# Design review: a nanobody against a Hyphomicrobiales nuclease

The starting design was a 115-residue nanobody (VHH) modelled against one face of a Hyphomicrobiales nuclease, whose sequence here may represent a single domain. However plausible they look, the structures and binding effects were all computed, not measured.

Target sequence: MNWKPISAAFLSVLSAVVYTHDASAGSCTAVARGACVIDGDTITVNRERIRIANVDAPEISRPKCDAERRLGLVAKRRLAELLAAGEPVIKRGDPDSGRIKDRYGRTLATITVNGKDVGEALISEMLARPWGGKRRSWCE

Starting nanobody: QVQLVESGGALVQPGGSLRLSCAASGFTSSILIMRWYRQAPGKEREWVAGMFVESGSTSYEDSVKGRFTISRDDARNTVYLQMNSLKPEDTAVYYCNVDTDDQYWGQGTQVTVSS

The predicted pose of the binder on its target:
Amino acid sequence: MNWKPISAAFLSVLSAVVYTHDASAGSCTAVARGACVIDGDTITVNRERIRIANVDAPEISRPKCDAERRLGLVAKRRLAELLAAGEPVIKRGDPDSGRIKDRYGRTLATITVNGKDVGEALISEMLARPWGGKRRSWCE
Amino acid sequence: QVQLVESGGALVQPGGSLRLSCAASGFTSSILIMRWYRQAPGKEREWVAGMFVESGSTSYEDSVKGRFTISRDDARNTVYLQMNSLKPEDTAVYYCNVDTDDQYWGQGTQVTVSS
């Protein structure tokens, strides 16, 4: 089977809330109200770096394979769409450990939009995994 | 040009079955993920099922696990959603969604589960 896309311009106009083609990883995708999506599990809000607790998204910056990079870009775009769907409610702290910051100084948080947890949505959509203490490969 | 064309939506009674199809054509980059979403009247669109193309791994939203099955036919460039044991709350427009480096959507097909 040969599934080759052409441009994204057909009927996805309704889905174009945060639709730009970033050429590579490293830039953030701006969403409403000063939020910016760095990757599938990291955003900034008013210069605060927020790591979504208990999920692990594919890496964009240091991927182990091209599939991981591509999945990471999909996850980043999807997180931006989820955040744009309503007013985000950010609950700081890791519900499992009670920690507020990770070892890199990012704020650990859960984020809901319209009552739905964005981390759980990404996991359900196969764009993130539950954080289990070990990183699982995206390159199988 | 990329096309995703859904079909198979219908009116069925509770407990019935339907198979939705999404015929895909015109893609020039490899597909990463194939998904089904649905949108009920007055609700936000929600993810239903997905499949990684390379591994064939699948995942399902909790309310459809055990009732719905995503599959594909590589020879026909078609992805399917087999829906069994349908309930009134499954009433929605169902959308095919495909990700490459870009995202593509089908037009939707209406499923109505009513007595």
């Amino acid at each position: 089977m040969n599934w080759k896309p052409i441009s994204a311009a057909f009927l996805s106009v309704l889905s174009a809330v945060v639709y730009t083609h970033d050429a590579s990883a490293g830039s953030c995708t701006a969403v409403a109200r000063g939020a910016c999506v760095i990757d599938g599990d990291t955003i900034t809000v008013n210069r605060e770096r927020i790591r979504i607790a208990n999920v692990d998204a594919p890496e964009i910056s240091r991927p182990k394979c091209d599939a991981e990079r591509r999945l990471g870009l999909v996850a980043k775009r999807r997180l931006a769409e989820l955040l744009a769907a309503g007013e985000p409610v950010i609950k700081r702290g890791d519900p499992d450990s009670g920690r507020i910051k990770d070892r890199y100084g990012r704020t650990l948080a859960t984020i809901t939009v319209n009552g739905k947890d964005v981390g759980e949505a990404l996991i359900s959509e196969m764009l993130a995994r539950p954080w289990g203490g070990k990183r699982r490969s995206w390159c199988e | 040009q990329v096309q995703l064309v859904e079909s198979g939506g219908a009116l069925v009674q509770p407990g019935g079955s339907l198979r939705l199809s999404c015929a895909a054509s015109g893609f020039t980059s490899s597909i990463l993920i194939m998904r089904w979403y649905r949108q009920a009247p007055g609700k936000e669109r929600e993810w239903v099922a997905g499949m990684f193309v390379e591994s064939g791994s699948t995942s399902y939203e909790d309310s459809v696990k055990g009732r719905f099955t995503i599959s594909r036919d590589d020879a026909r460039n078609t992805v399917y959603l087999q829906m069994n044991s349908l309930k009134p709350e499954d009433t929605a427009v169902y959308y095919c969604n495909v990700d490459t480096d870009d995202q593509y959507w089908g037009q939707g097909t209406q499923v109505t589960v009513s007595s």

Residues are numbered sequentially along each chain, not by an antibody scheme.

The nanobody lay across a target helix bearing R70, L71, V74 and R77. From CDR1, S30 hydrogen-bonded to target R70, L32 rested against R70 and L71, and I33 met L71, while I31 and M34 reached target W3. From CDR3, D99 and D101 formed salt bridges with target R77 and R70, respectively.

Nearby, the target's S124 and E125 ended another helix and led into a loop at M126. The nanobody's CDR2 residues F52 and S59 covered that methionine, and its framework residues Y37 and W47 met target E125. Framework E44 hydrogen-bonded to target N114.

## 1. L32F and F52D

The first mutant enlarged L32, which lay against target R70 and L71, and put an acid in place of F52, which covered target L71 and M126. It ranked worse than the starting design and could not be placed reliably. A carboxylate would be a poor partner for those nonpolar side chains, though either mutation could have been responsible.

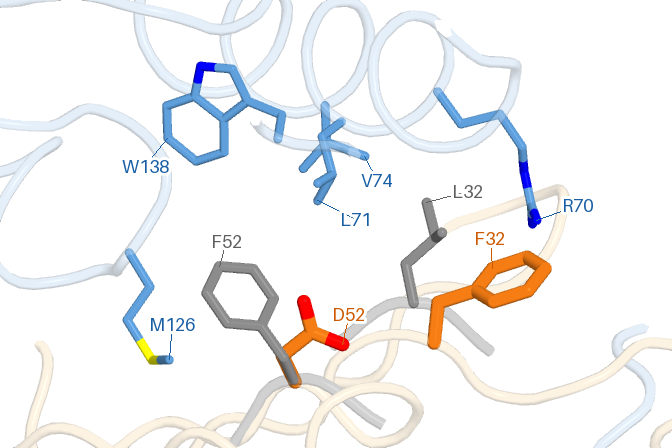
F52D and L32F, overlaid on the earlier pose, with old side chains gray, new ones orange, and target residues including L71 and M126 blue. Here and below, any dashes link polar atoms that lie close in one sampled model; only those that persist from model to model count as bonds in the text.

## 2. G26A, T28S and G50D

In CDR1, G26 and T28 had no lasting contact with the target, while G50 in CDR2 grazed target M126. The predicted effect was negative, and the pose became uncertain. Aspartate at position 50 may have brought unwelcome bulk and charge near target E125, but it was not tested alone.

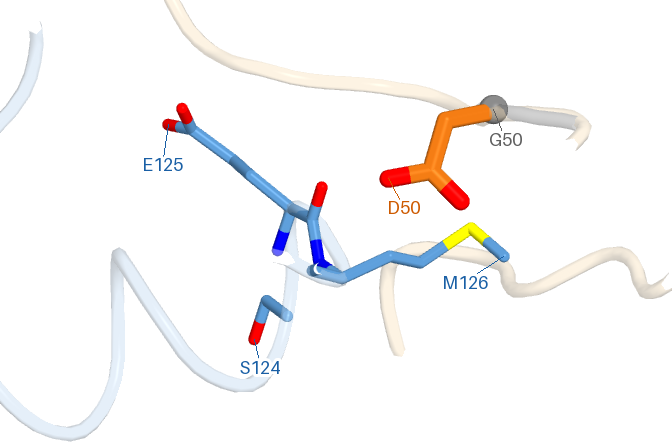
G50D, overlaid on the earlier pose, beside target S124, E125 and M126.

## 3. L32Y and Y104H

L32, next to target R70 and L71, became tyrosine, and Y104, a CDR3 residue without steady contacts, became histidine. Predicted affinity decreased, and no dependable pose emerged. Since only L32 had been at the interface, an ill-fitting ring there was the likelier cause.

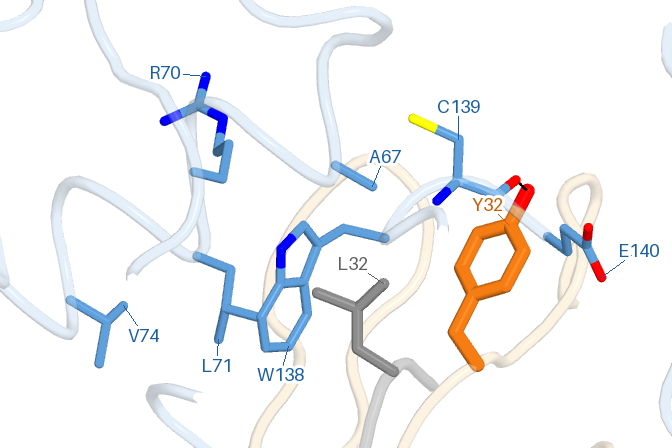
L32Y near target A67, R70, L71 and V74.

## 4. S57M and D102S

S57 in CDR2 had brushed target M126, and D102 in CDR3 had brushed target Y19 and R77. The ranking was essentially unchanged, so the starting design was kept. In a shifted pose, M57 settled against target M126 and S102 still skimmed R77. The added nonpolar contact brought no net gain in this combination.

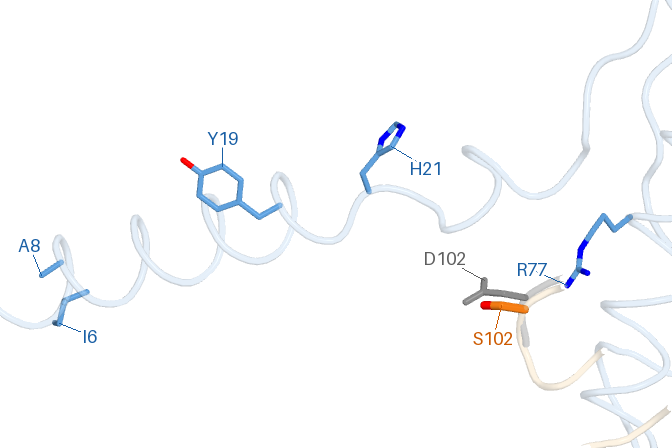
D102S with target Y19, H21 and R77.

## 5. S29N, L32I and R35T

All three mutations fell in CDR1, where S29 had no stable partner, L32 leaned on target R70 and L71, and R35 lightly touched target V74, E125 and L127. Together they were predicted to weaken binding, and the binder's placement was unclear. Isoleucine branches closer to the backbone than leucine and may have fitted poorly, although losing the long arginine could also have mattered.

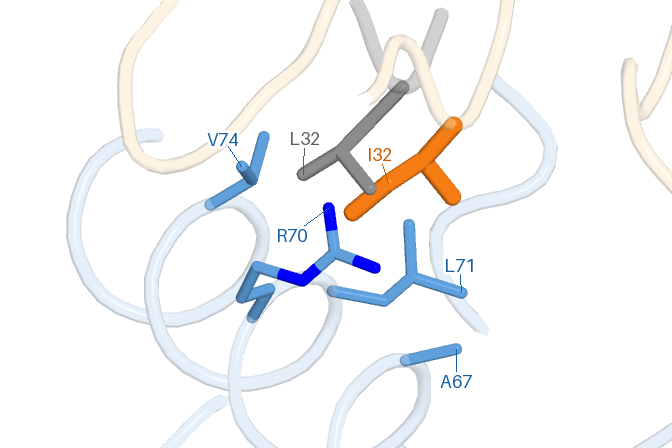
L32I facing target R70, L71 and V74.

## 6. S29D, L32Q and Y104L

This mutant made L32, the neighbor of target R70 and L71, polar, and replaced S29 and Y104, neither of which held a steady contact. It ranked worse, again without a trustworthy pose. Every mutant lacking L32 had now lost its pose, suggesting that leucine's shape and nonpolar surface both mattered, though other mutations always came along.

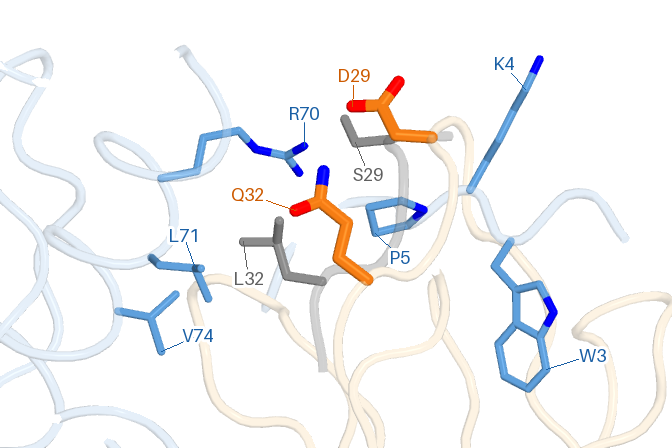
L32Q and S29D, overlaid on the earlier pose, near target W3, R70 and L71.

## 7. S29M

S29, which made no persistent target contact, was changed alone to methionine. The predicted effect was neutral, and the mutation was not kept. M29 only grazed target R70, so this position probably lay at the rim, where a flexible side chain had room but little to gain.

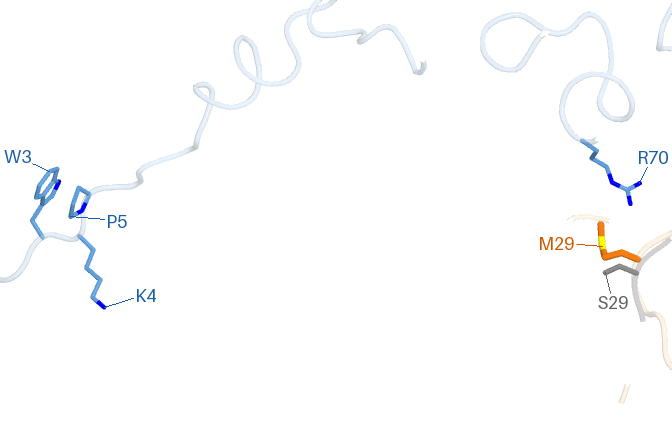
S29M near target W3, K4, P5 and R70.

## 8. F27Y, T58A and D102E

F27 in CDR1 had skimmed target I6, T58 in CDR2 had no regular partner, and D102 had lightly met target Y19 and R77. Predicted affinity stayed about level. The pose moved, leaving Y27 and A58 without steady contacts and E102 only brushing target R77. The longer acid gained no salt bridge, and the starting design stayed in place.

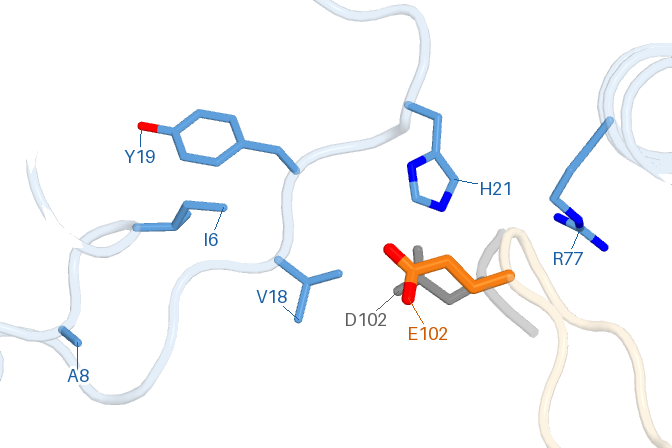
D102E with target Y19, H21 and R77.

## 9. S29W, S30Q and S57I

S30 had hydrogen-bonded to target R70 through both side chain and backbone, whereas S29 had no steady contact and S57 just reached target M126. Replacing the three serines had a negative predicted effect and left the pose unresolved. Disrupting S30's bonds was a plausible cause, but the bulky tryptophan or branched isoleucine could have contributed.

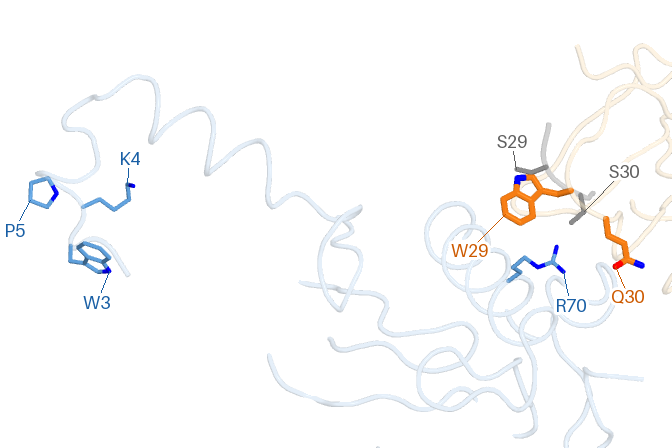
S30Q and S29W near target W3 and R70.

## 10. F27Y

Here the only change was a hydroxyl added to F27, which had glanced off target I6. The mutant ranked alongside the starting design and did not replace it. Y27 made no lasting contact, suggesting that the original touch was worth little.

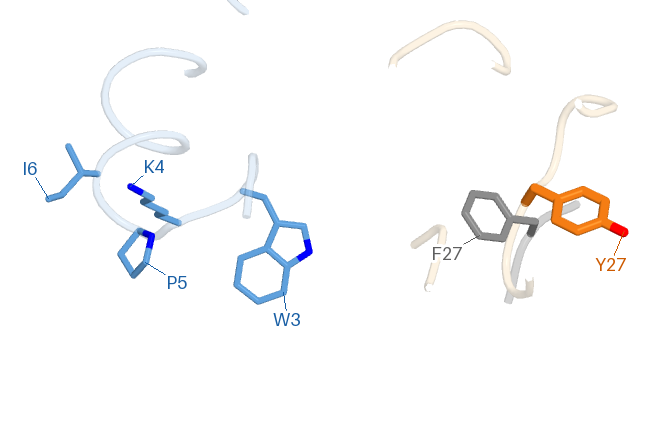
F27Y near target W3, P5 and I6.

## 11. I33L and D99E

I33 had rested on target L71, and D99 had lain against target V74 while pairing with R77. Predicted affinity increased greatly, and this mutant became the best design so far.

L33 now reached target M126 as well as L71, E99 kept the aspartate's contacts, and the binder's L32 gained target A67. Leucine's shape may have helped bridge the helix and the loop, but the longer acid could have shared the credit.

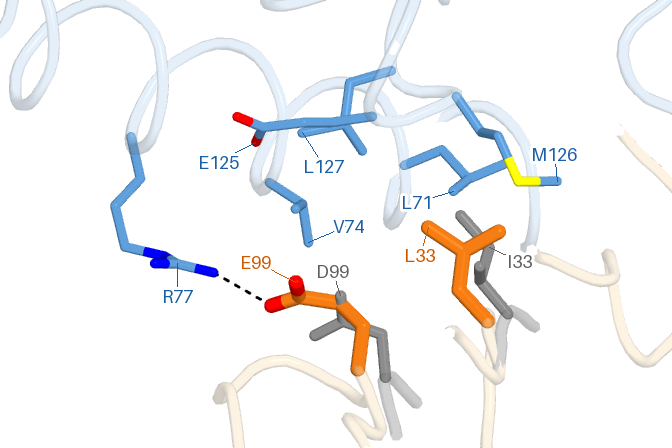
I33L and D99E with target L71, V74, R77 and M126.

## 12. F52Y

In the best design so far, F52 sat against target L71, M126 and W138. Changing it to tyrosine was predicted to strengthen binding, and Y52 was carried forward with L33 and E99. The ring kept its neighbors and gained a hydrogen bond to the backbone of target M126. That bond probably explained the gain, since loops often leave backbone groups free to pair.

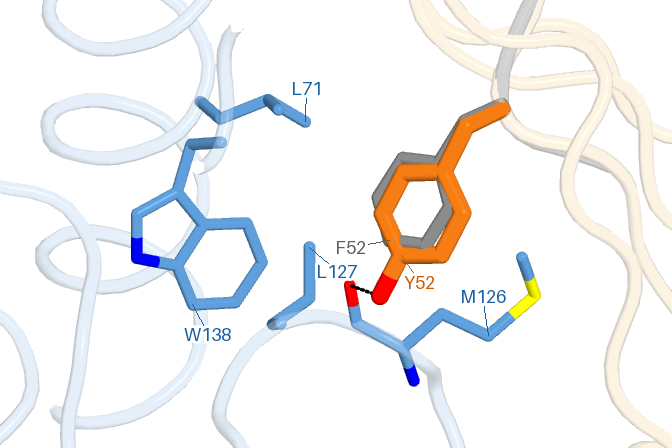
F52Y with target L71, M126 and W138, the old binder overlaid on the new pose.

## 13. R35Y, G50L and S57P

R35 now hydrogen-bonded to the backbone of target E125 and lay along M126. G50 grazed that methionine, and S57 had no steady contact. The mutant ranked worse than the best design so far.

The pose shifted, with Y35 hydrogen-bonding to target E125, L50 pressing against it and P57 meeting M126. The binder's W47 and S59 also gained hydrogen bonds. However, its L33 and W47 lost target M126, and Y52 lost target W138. The added bulk may have traded good nonpolar packing for less valuable polar contacts.

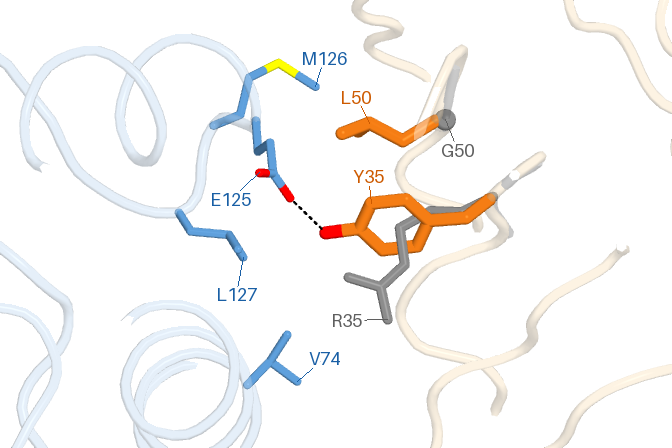
R35Y and G50L near target E125 and M126, the old binder overlaid on the new pose.

## 14. L32S and Y52F

L32 had spanned target A67, R70 and L71, while Y52 had covered target L71, M126 and W138 and bonded to the M126 backbone. The predicted effect was strongly negative, with no reliable pose. Reverting to F52 undid the previous gain, but phenylalanine had already supported a pose, so the small, polar S32 was the likelier reason for losing it.

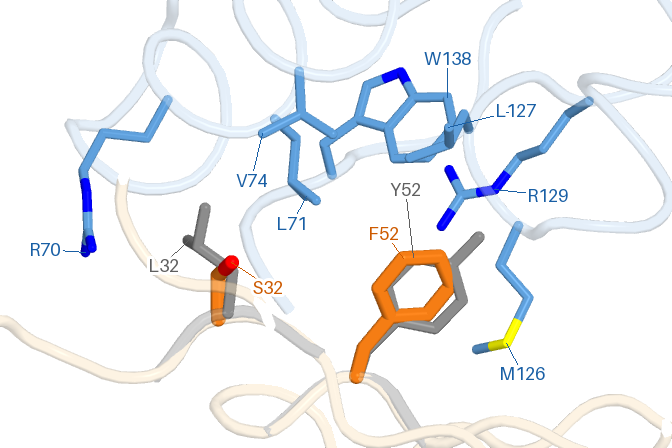
Y52F and L32S, overlaid on the earlier pose, near target R70, L71 and M126.

## 15. G50A, S57W and Q103L

G50 had lightly touched target M126, S57 had no stable partner, and Q103 in CDR3 had skimmed target R77. Predicted affinity fell sharply.

In a shifted pose, W57 lay against target M126 and R136, A50 grazed E125 and M126, and L103 grazed R77 and E81. The binder's L33 gained target L127, while W47 lost target M126. These contacts did not explain so large a drop, though every mutant that replaced G50 had ranked worse.

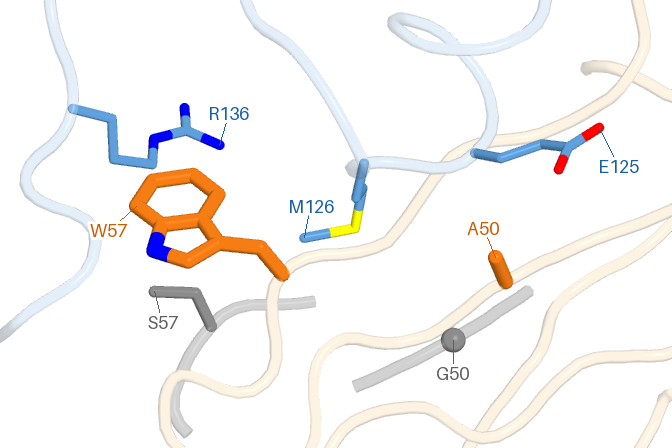
S57W and G50A with target E125, M126 and R136.

## 16. Y52L, S57R and E99D

Y52 had covered target L71, M126 and W138, with a hydrogen bond to the M126 backbone. S57 had no steady contact, and E99 met target V74 and paired with R77. The mutant ranked better and became the best design so far, carrying all three mutations along with L33.

The pose shifted. L52 kept only target M126, R57 also lay against it, and D99 preserved the contacts with V74 and R77. The binder's S59 gained a hydrogen bond to the backbone of target S124, and Q103 settled against target R77.

There were apparent costs too. The binder's L33 and W47 left target M126, R35 lost its backbone bond to target E125, and R35 and R57 approached the like-charged target R77 and R129, respectively. The new seating may have suited the loop better, but the contacts gave no clear explanation, and no single mutation could be credited.

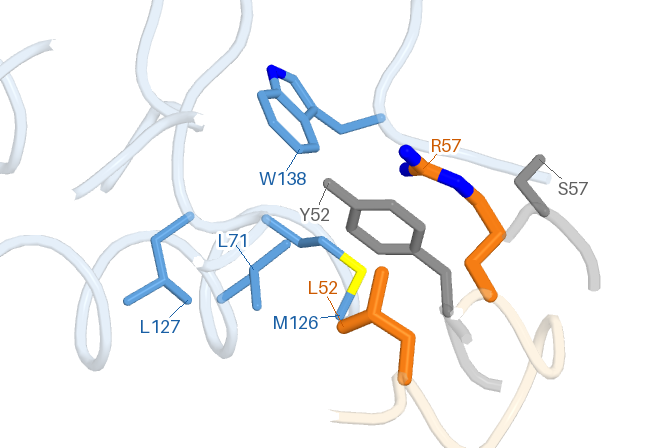
Y52L and S57R with target L71, M126 and W138.

## 17. L52I

L52, resting on target M126, was exchanged for its isomer. This alone was predicted to weaken binding substantially. I52 still touched the methionine, while the binder's R57 came close to another positive charge, target R136. Phenylalanine, tyrosine and leucine all branch farther from the backbone, so isoleucine's early branch may have disturbed CDR2 and increased repulsion.

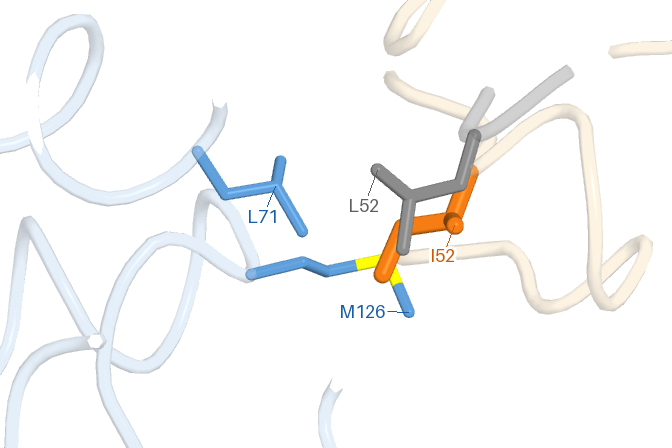
L52I beside target L71 and M126.

## 18. L33E, T58N and S59A

L33 now only brushed target L71, V74 and L127, and T58 brushed M126. S59 lay against target M126 and hydrogen-bonded to the S124 backbone. The mutant ranked far worse.

A59 kept the methionine contact but lost the hydrogen bond, N58 still grazed target M126, and E33 skimmed target E125, M126 and L127. The binder's L32 lost target L71. Around target R77, D101 gained a backbone hydrogen bond and R35 no longer lay close, but neither change compensated. The missing serine hydroxyl and an acid near target E125 were both plausible causes.

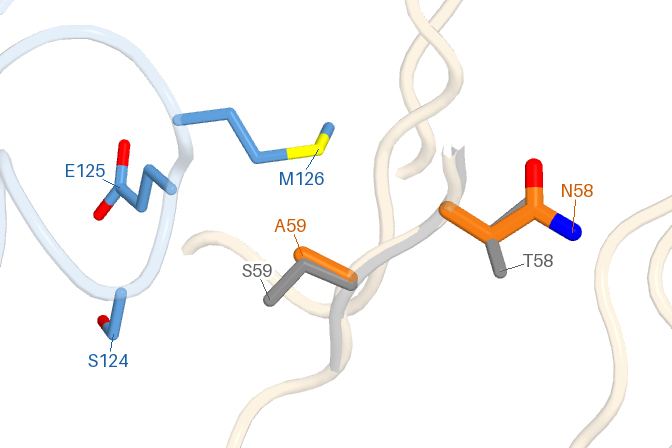
S59A and T58N near target S124, E125 and M126, the old binder overlaid on the new pose.

## The final design and what the target favors

Mutant 16 was the best overall, ranking far better than the start with a confidently predicted interface. Its net mutations were I33L, F52L and S57R.

Final nanobody: QVQLVESGGALVQPGGSLRLSCAASGFTSSILLMRWYRQAPGKEREWVAGMLVESGRTSYEDSVKGRFTISRDDARNTVYLQMNSLKPEDTAVYYCNVDTDDQYWGQGTQVTVSS

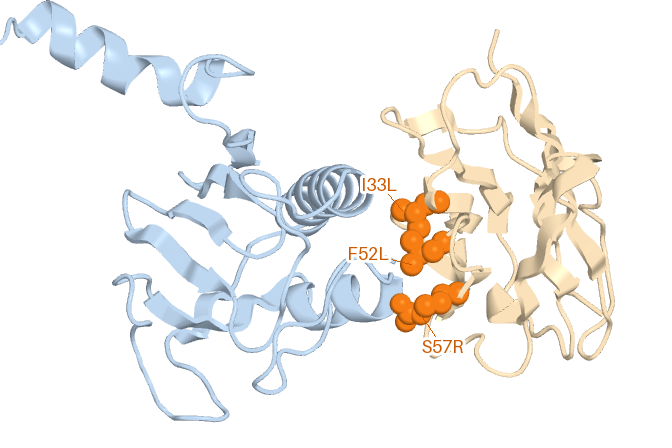
The final complex, with the target pale blue, the binder pale orange and side chains that differ from the start as orange spheres.

Along the target's R70–R77 helix, the predictions favored nonpolar packing flanked by polar partners. That meant leucine at binder position 32 against target R70 and L71, S30 hydrogen-bonding to R70, and acids at 99 and 101 pairing with R77 and R70. Both aspartate and glutamate served at 99. Leucine at 33 appeared in every improved design, though its contribution was never isolated.

Around target M126, the predictions favored nonpolar cover with hydrogen bonds to the nearby backbone. Binder position 52 suited tyrosine in one pose and leucine, accompanied by R57, in another. S59 supplied a hydroxyl to target S124, and framework W47 covered S124 and E125. Positions 27, 29 and 102 offered no gain in the mutants tried.

The clearest thing to avoid was isoleucine at binder position 52. Evidence from combined mutations also argued against replacing L32 or G50, putting acids at 33 or 52, and removing the hydroxyls of S30 or S59. The binder's R35 and R57 remained close to target arginines, so the predictions also suggest caution about bringing more positive charge to this face.